# Shaping a minibinder for an Alcaligenes S24 family peptidase

Target sequence: MKSSEFLQHLMDKAKDNPNSLARKSNVPQSTIFRFVTGTSKEPRLSTLEKIARVYGVPVETFLNDQARRAYLFRNDEGSDLQEIGHAPPSSLVPVVSIAKLGDNGWYNDAEAGSDGYIAHFSDDPDAYALLVKGDSMFPAIRSGWYVIVEPNHVPMGGEYVAVHLKNDKKMVKEFLFKTPAEIHLQSINGQERLTLQATDIISMHPVTAVVSPRKHKLLP

Starting binder sequence: DNEDAFGLIVRLAKFGYSIEKIIKTIREFFDPGAIEFYRPRLIERLSPYFSEEEIEELERELQ

Modelled complex:
Amino acid sequence: MKSSEFLQHLMDKAKDNPNSLARKSNVPQSTIFRFVTGTSKEPRLSTLEKIARVYGVPVETFLNDQARRAYLFRNDEGSDLQEIGHAPPSSLVPVVSIAKLGDNGWYNDAEAGSDGYIAHFSDDPDAYALLVKGDSMFPAIRSGWYVIVEPNHVPMGGEYVAVHLKNDKKMVKEFLFKTPAEIHLQSINGQERLTLQATDIISMHPVTAVVSPRKHKLLP
Amino acid sequence: DNEDAFGLIVRLAKFGYSIEKIIKTIREFFDPGAIEFYRPRLIERLSPYFSEEEIEELERELQ
């Protein structure tokens, strides 16, 4: 769940709109509108604190997806996540063949003969598994193993990441660091350094687990 | 358990699995009593991902 969706959830529960929240929080209506609609990148911490105070939630629920999920779970609001279009948390993660992985790190389509799911708990409703093909990730990740991607988490330096480019190319790499203009990656086998322009990237999501094929189950 | 299976089924639809595969998966994970219990939630949560004709097929197959 995105922070914008969480604010919309709180506003809906309180029967607020951007105008009424602006009055309650002393935050400009335009700032609230841009945050809720996702047209502003990052509200300042002081802004988030004012909004959090109105609804009696920890400010961390706007900053961290895990804190947000923990808050909703504790307050018996987990069913509301399902109502906003997110898949519920599950111990079963679907295998998806949405990328081409090859020797250069592009995903291969694994849909032929690899339908199914992975027995692996994830609290990310958008979690999915990719089948690793080839040796581009050897020895860290063997061909035939799966990686779990959790799109609702922000990647950190040193993690593996699934990257989706504007030209529809997809890859799994080690994330090193980023600047405003550049994303610095390395092949998982350590042999190739890659620098991408930030403007070429649609998404970059963390790989949070590497899972044995023993955990894979076929669909009927 | 049944809630885990329900979560998987919704995710499968979200990731573009066919209605035929979804129906087979439902029948694999749920006995007839569970199908009856989950039917309204299944139709609601799967409807955004499938055509009206596919949802009608789902409704017939879940009876």
């Amino acid at each position: 769940m995105k922070s914008s969706e969480f604010l919309q959830h709180l506003m809906d529960k309180a029967k607020d709109n951007p105008n009424s929240l602006a009055r309650k929080s002393n935050v400009p209506q335009s700032t609230i509108f841009r945050f809720v609609t996702g047209t502003s990148k990052e509200p300042r911490l002081s802004t988030l604190e004012k909004i959090a105070r109105v609804y009696g939630v920890p400010v961390e629920t706007f900053l961290n997806d895990q804190a947000r999920r923990a808050y909703l779970f504790r307050n018996d609001e987990g069913s509301d996540l399902q109502e906003i279009g997110h898949a519920p948390p599950s111990s079963l993660v679907p295998v998806v063949s949405i990328a081409k992985l090859g020797d250069n790190g592009w995903y291969n389509d694994a849909e032929a003969g690899s339908d199914g799911y992975i027995a692996h708990f994830s609290d990310d409703p958008d979690a999915y598994a990719l089948l690793v093909k080839g040796d581009s990730m050897f020895p860290a990740i063997r061909s035939g193993w799966y990686v779990i991607v959790e799109p609702n988490h922000v990647p950190m330096g040193g993690e593996y990441v699934a990257v989706h480019l504007k030209n529809d190319k997809k890859m799994v790499k080690e994330f090193l660091f980023k600047t405003p203009a550049e994303i610095h990656l390395q092949s998982i086998n350590g042999q190739e350094r890659l620098t991408l322009q930030a403007t070429d990237i649609i998404s970059m999501h963390p790989v949070t687990a590497v899972v044995s094929p023993r955990k894979h189950k076929l669909l009927p | 358990d049944n809630e885990d299976a329900f979560g998987l089924i919704v995710r499968l639809a979200k990731f573009g699995y066919s209605i035929e595969k979804i129906i087979k998966t439902i029948r694999e994970f749920f006995d007839p009593g569970a199908i009856e219990f989950y039917r309204p939630r299944l139709i609601e949560r799967l409807s955004p991902y499938f055509s009206e004709e596919e949802i009608e097929e789902l409704e017939r197959e879940l009876q």

The target was an S24 family peptidase from Alcaligenes, possibly a single domain of it. Its site included strand residues Leu92, Pro94, Tyr117 and Tyr128, together with loops bearing Ser90, Val96, Asp126 and the terminal Leu219 and Pro220. The binder was a helical protein of 63 residues.

Nothing was measured in a laboratory: all structures and outcomes were computed. Each mutant was compared with the reference, meaning the best design so far. The starting binder, which could not be placed reliably on the target, was the first reference.

## Helix 1 and its neighbours

The first mutant combined R11I and L12Q in helix 1, where neither old residue had assignable contacts. Its predicted affinity fell relative to the reference. It too lacked a reliable placement, so no contacts explained the decline.

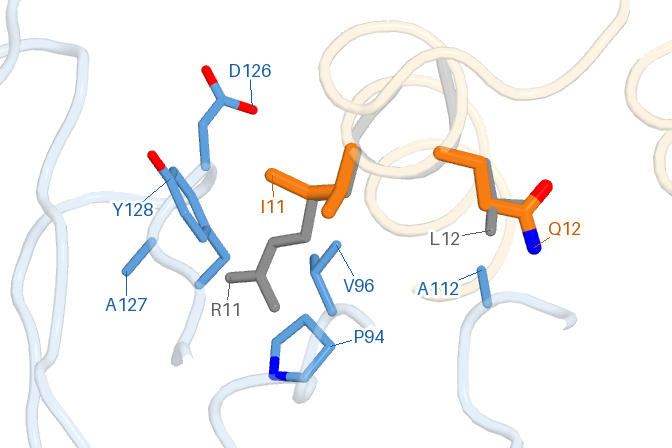
R11I and L12Q near target Pro94 and Tyr128, with old side chains in gray, new ones in orange and target residues in blue. In every panel, a dashed line is a polar contact in that particular model; the text follows the consensus of the predictions, so the two can differ.

R11I was next paired with K24F in helix 2, again with no known contacts to lose. The computed outcome was negative for binding. The placement stayed uncertain, although the shared mutation in these two mutants suggested that binder Arg11 was worth keeping.

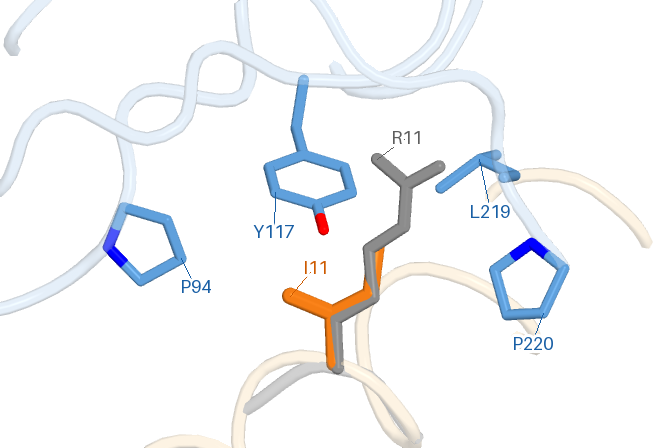
R11I with target Pro94, Tyr117, Leu219 and Pro220.

F15W and Y17F exchanged aromatic residues of unknown contacts in helix 1 and the following loop. In the modelled complex, this mutant bound about as favorably as the reference and was not retained. Trp15 lay against target Val96 and Tyr128, and Phe17 grazed target Val95, but these contacts brought no clear advantage.

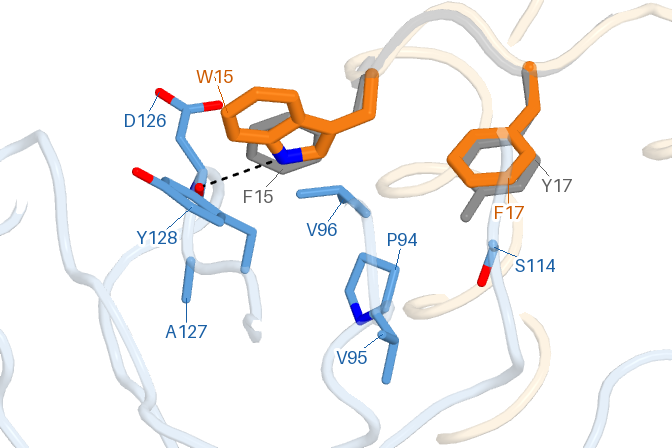
F15W and Y17F with target Val95, Val96 and Tyr128.

K14R and F15H altered adjacent helix 1 residues whose partners were likewise undefined. The pair was predicted to enhance affinity, and the mutant became the reference. Arg14 formed a salt bridge with target Asp126, while His15 hydrogen-bonded to that residue's backbone and rested against target Tyr128. Histidine offers a flat ring with polar nitrogens, which plausibly suited this mixed surface, but neither mutation was tested alone.

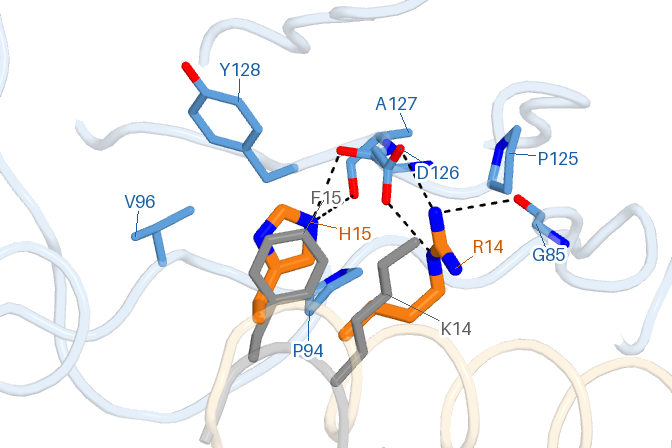
K14R and F15H with target Pro125, Asp126 and Tyr128.

## Polar contacts of the helices and loop

D4M replaced an aspartate that hydrogen-bonded to target Ser90 and the Ser91 backbone and touched Ser91 and Leu92. Its companion, E44R, changed a helix 3 residue with no persistent contact. Predicted affinity fell. The binder shifted, Met4 kept those contacts except the bond to Ser91, and Arg44 only brushed target Asp80. Losing the carboxylate at position 4 may have been the cost.

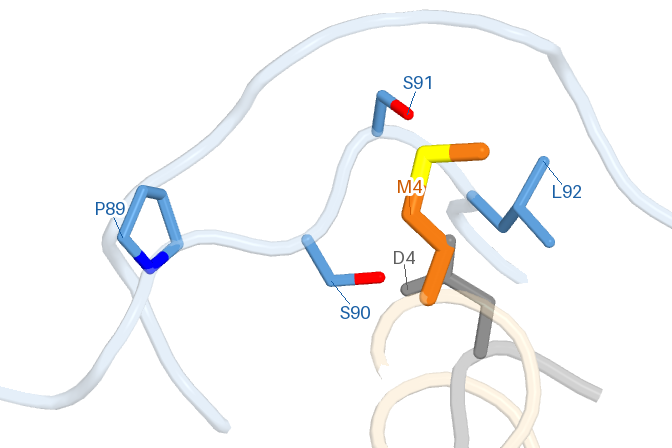
D4M with target Ser90, Ser91 and Leu92.

Y17F was then combined with R45E. Tyr17 had hydrogen-bonded to the backbone of target Val95 and lain against Ser97, Asp115 and Leu219, whereas Arg45 had skimmed target Gln82 and Pro88. The computed outcome was essentially flat, and the reference stood. Phe17 now met target Val96, and Glu45 had no lasting partner. Nonpolar packing may have offset the lost hydrogen bond.

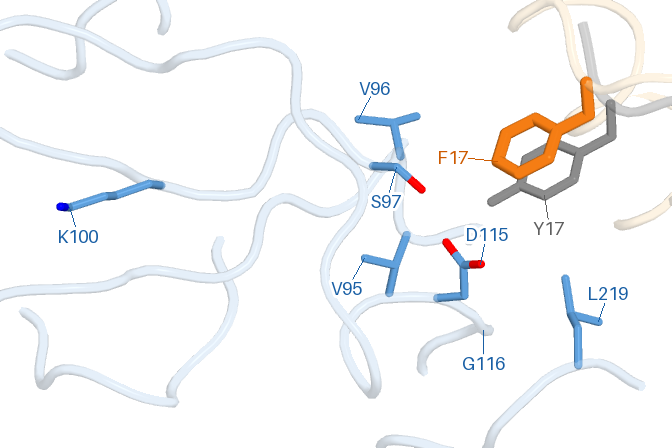
Y17F with target Val95, Val96, Ser97 and Asp115.

R11N and R14K replaced two arginines. Arg11 had hydrogen-bonded to the target backbone at Leu92, Ser122 and Asp124 and leaned on Pro94, while Arg14 had paired with target Asp126. The modelled mutant bound far less favorably than the reference and lost its defined placement. Asparagine probably could not span the backbone groups that arginine reached, although the lysine may also have contributed.

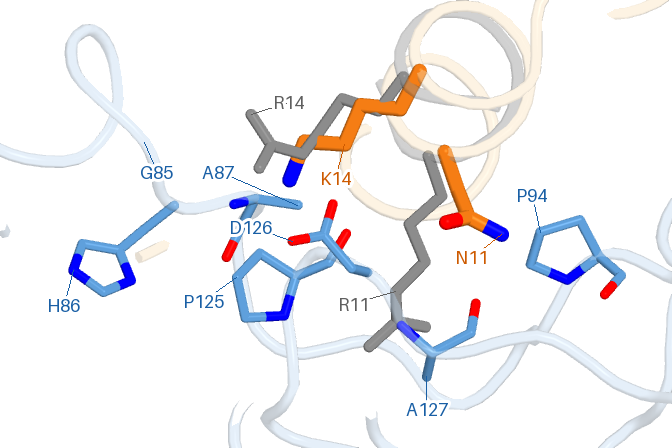
R11N and R14K with target Pro94, Pro125 and Asp126.

## The loop and helix 2

Y17H replaced the tyrosine bonded to target Val95, and K24M replaced a lysine resting on target Pro220. The pair was predicted to reduce affinity. Met24 preserved the proline contact, but His17 scarcely reached Val95. The smaller ring seemed to give up the tyrosine's interactions without supplying alternatives.

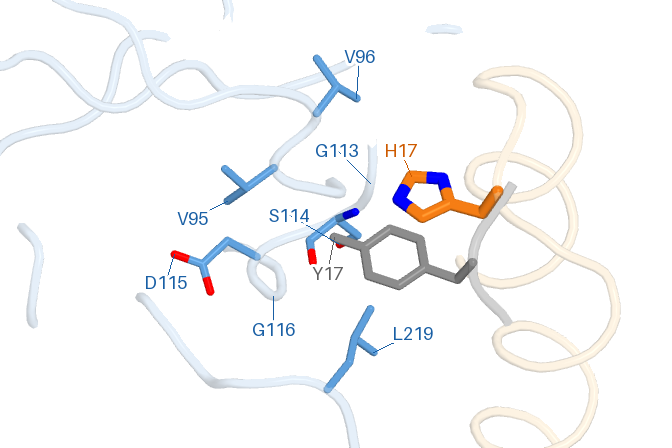
Y17H with target Val95, Val96, Asp115 and Leu219.

Y17F removed the same tyrosine's hydroxyl again, now alongside E28Y at a glutamate touching target Pro220. Predicted affinity rose, and both mutations entered the reference. Phe17 lightly touched target Val95 and Val96, while Tyr28 covered target Leu219 and Pro220. Binder Thr25 and Phe29 gained contact with Leu219 as binder Leu12 lost it. An aromatic ring probably suited this nonpolar tail better than a carboxylate, though E28Y was never isolated.

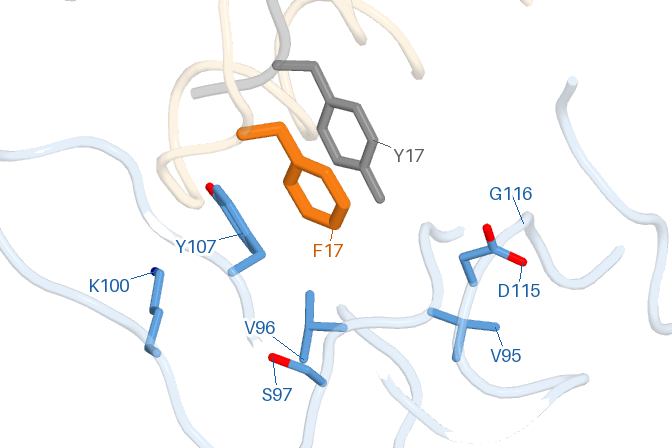
Y17F with target Val95, Val96, Ser97 and Asp115.

R27K and F29M both lay in helix 2. Arg27 had no stable partner, whereas Phe29 touched target Leu92, Tyr117 and Leu219. The computed outcome was positive for binding, and both were carried forward. Lys27 remained unengaged, and Met29 kept the Tyr117 and Leu219 contacts. As the binder shifted, its Asp4 traded its earlier serine contacts for a side-chain hydrogen bond and packing with target Ser90, and its Arg11 gained a bond to target Ser91. Flexible methionine may have allowed this resettling, but the two effects were not separated.

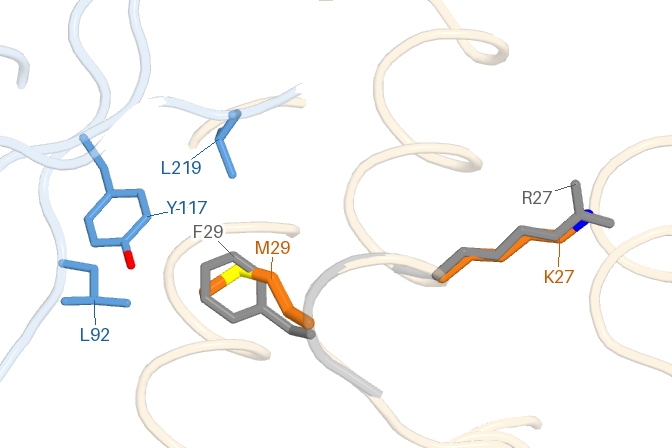
F29M and R27K with target Leu92, Tyr117 and Leu219.

## The face toward the target's Asp126 loop

E3Y changed a glutamate that grazed target Leu63 and Asn64, and R11V removed the arginine linking target Ser91, Leu92, Ser122 and Asp124. In the model, the mutant bound far less favorably than the reference. The binder moved, placing Tyr3 against target Asp12 and Lys15, and Val11 against target Pro94 and Asp126. Binder His15 lost its hydrogen bond, and packing on target Pro125 by Arg14 and on target Tyr117 by Met29 disappeared. Valine's side chain cannot donate hydrogen bonds, a likely cause of the disruption.

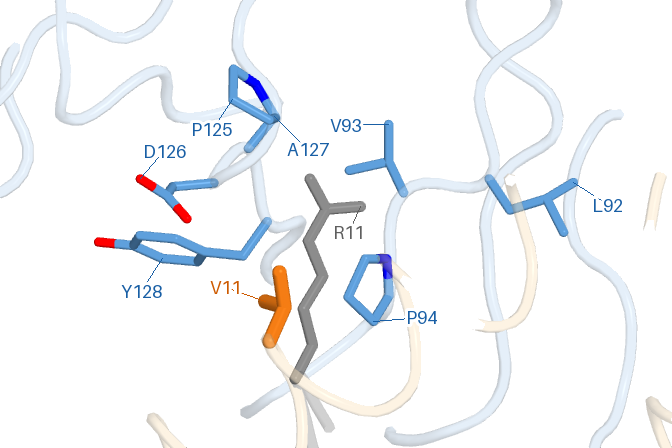
R11V with target Leu92, Pro94 and Asp126.

R14Y and H15I replaced the two residues holding target Asp126, which between them also touched target Pro125, Val96 and Tyr128. The pair was predicted to reduce affinity greatly. No dependable placement remained. Tyrosine could not supply the salt bridge, nor isoleucine the side-chain hydrogen bond, so either loss might have mattered.

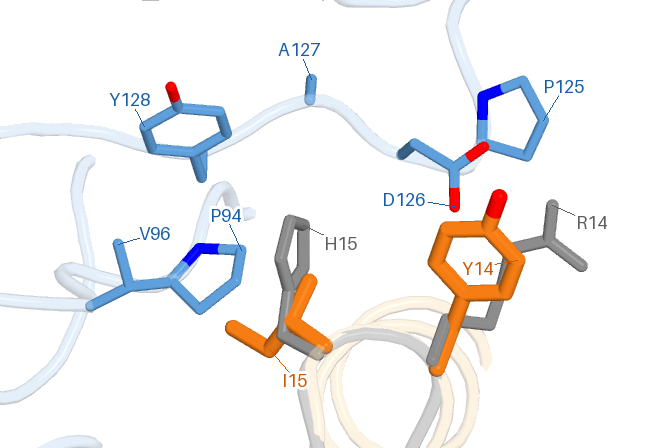
R14Y and H15I with target Val96, Asp126 and Tyr128.

## The nonpolar patch and its rim

A5D and F17M altered an alanine just reaching target Leu92 and the phenylalanine lying on target Val96. Predicted affinity fell steeply. The new contacts could not be established. A charge beside the target leucine, or the loss of a rigid ring in the binder loop, could have been responsible.

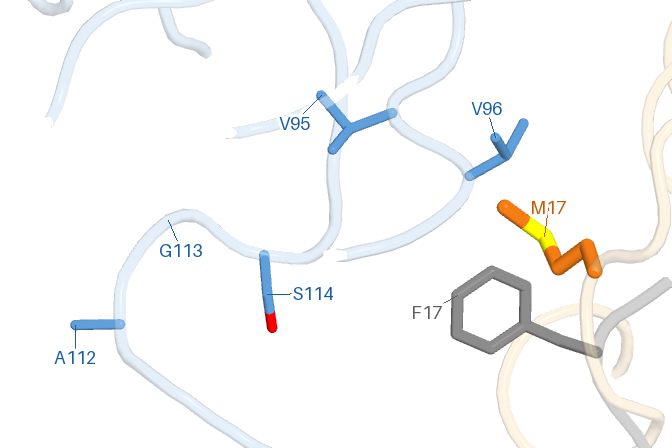
F17M with target Val95, Val96 and Ser114.

K21N shortened a lysine that hydrogen-bonded to the backbone of target Pro220, and R41M replaced an arginine in slight contact with target Leu63. The computed outcome was strongly negative for binding. The binder's position became uncertain. Asparagine may have been too short to reach the target's terminus, though a role for binder Arg41 could not be excluded.

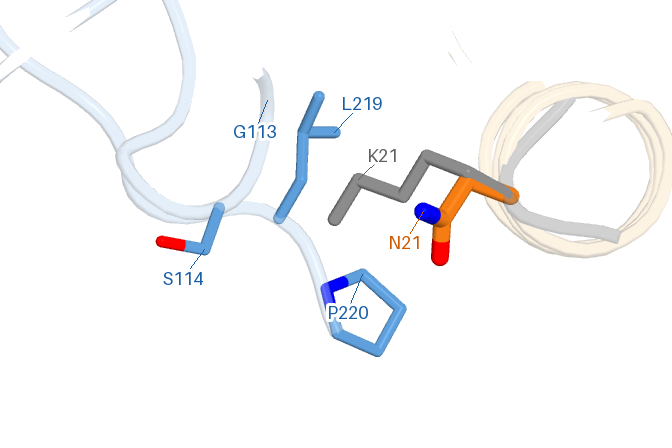
K21N with target Leu219 and Pro220.

L8E changed a leucine nestled among target Leu92, Pro94 and Tyr117, while F37W enlarged a helix 3 residue with no regular target contact. The modelled mutant bound much less favorably than the reference, without a trustworthy placement. Burying a carboxylate in a nonpolar patch is costly, making L8E the likelier cause.

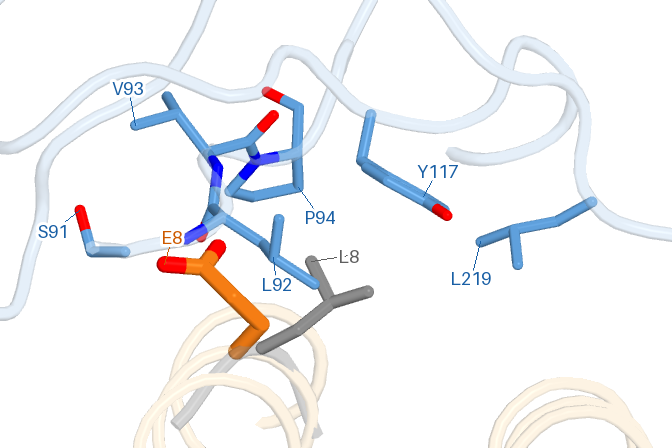
L8E with target Leu92, Pro94 and Tyr117.

L8F replaced the same leucine, together with K21M at the lysine bonded to target Pro220. This pair was predicted to weaken binding sharply, and the complex was again poorly defined. Phenylalanine may have crowded the patch, or methionine may have forfeited a needed polar contact. The pairing left both explanations open.

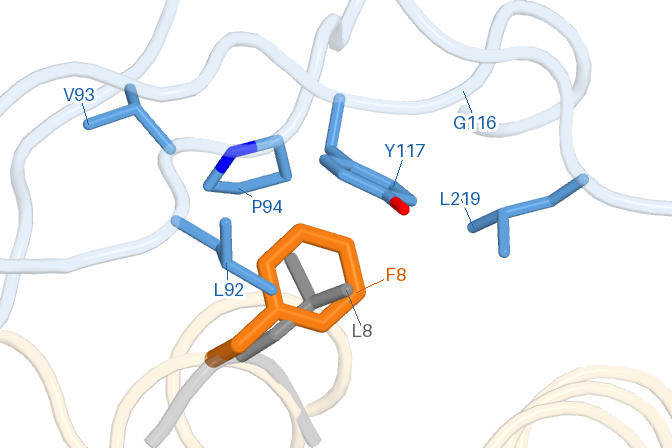
L8F with target Leu92, Pro94, Tyr117 and Leu219.

F17Y returned a hydroxyl to the ring on target Val96, and R41N replaced the arginine brushing target Leu63. Predicted affinity dropped far below that of the reference. Tyr17 regained its bond to the target Val95 backbone, and Asn41 made no consistent contact. The binder shifted, its Asp4 moving from target Ser90 to Ser91 and its Arg11 from Ser91 to the Ser90 backbone. Tyrosine had been tolerated earlier, so this rearrangement or the loss of Arg41 may have mattered. The local contacts did not explain so large a drop.

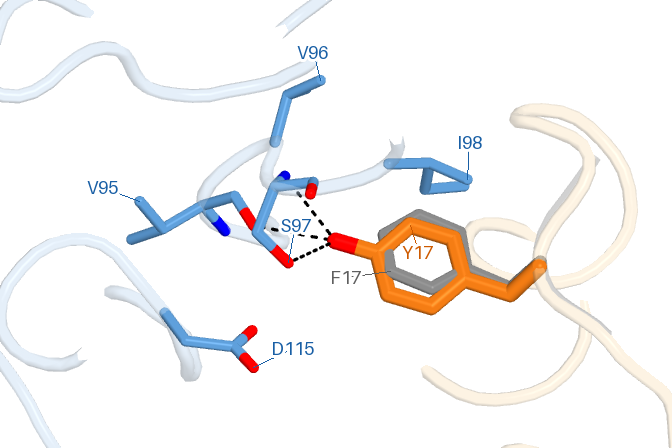
F17Y with target Val95, Val96, Ser97 and Asp115.

## The whole interface

The best design overall was the reference established by R27K and F29M. It carried K14R, F15H, Y17F, R27K, E28Y and F29M, had a confidently modelled interface, and was predicted to bind far better than the starting binder.

Final binder sequence: DNEDAFGLIVRLARHGFSIEKIIKTIKYMFDPGAIEFYRPRLIERLSPYFSEEEIEELERELQ

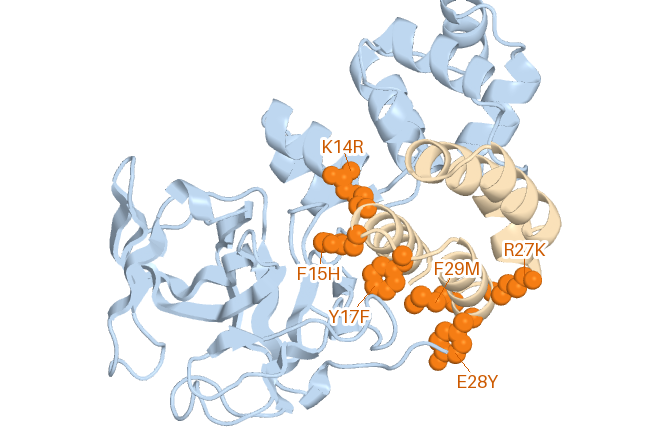
The final complex, with the target in pale blue, the binder in pale orange and side chains differing from the start as orange spheres.

The predictions favored a helix 1 that combined nonpolar packing with well-placed polar groups. Binder Leu8 fitted among target Leu92, Pro94 and Tyr117, with binder Leu12 also on Pro94. Around them, the preferred side chains were aspartate at binder position 4 for target Ser90, arginine at 11 to reach the target backbone, and arginine at 14 with histidine at 15 to hold target Asp126 and Tyr128.

Beyond that helix, they favored Phe17 against target Val96, Lys21 bonded to target Pro220, and an uncharged surface of Thr25, Tyr28 and Met29 around target Leu219. Because mutations came in pairs, these individual preferences remained inferences. On that basis, the changes to avoid were replacing binder Arg11, stripping the polar groups from positions 4, 14, 15 or 21, placing a negative charge at 5 or 8, enlarging Leu8, and putting histidine or methionine at 17. Binder Arg41 also appeared safer left in place, despite its faint contact with the target.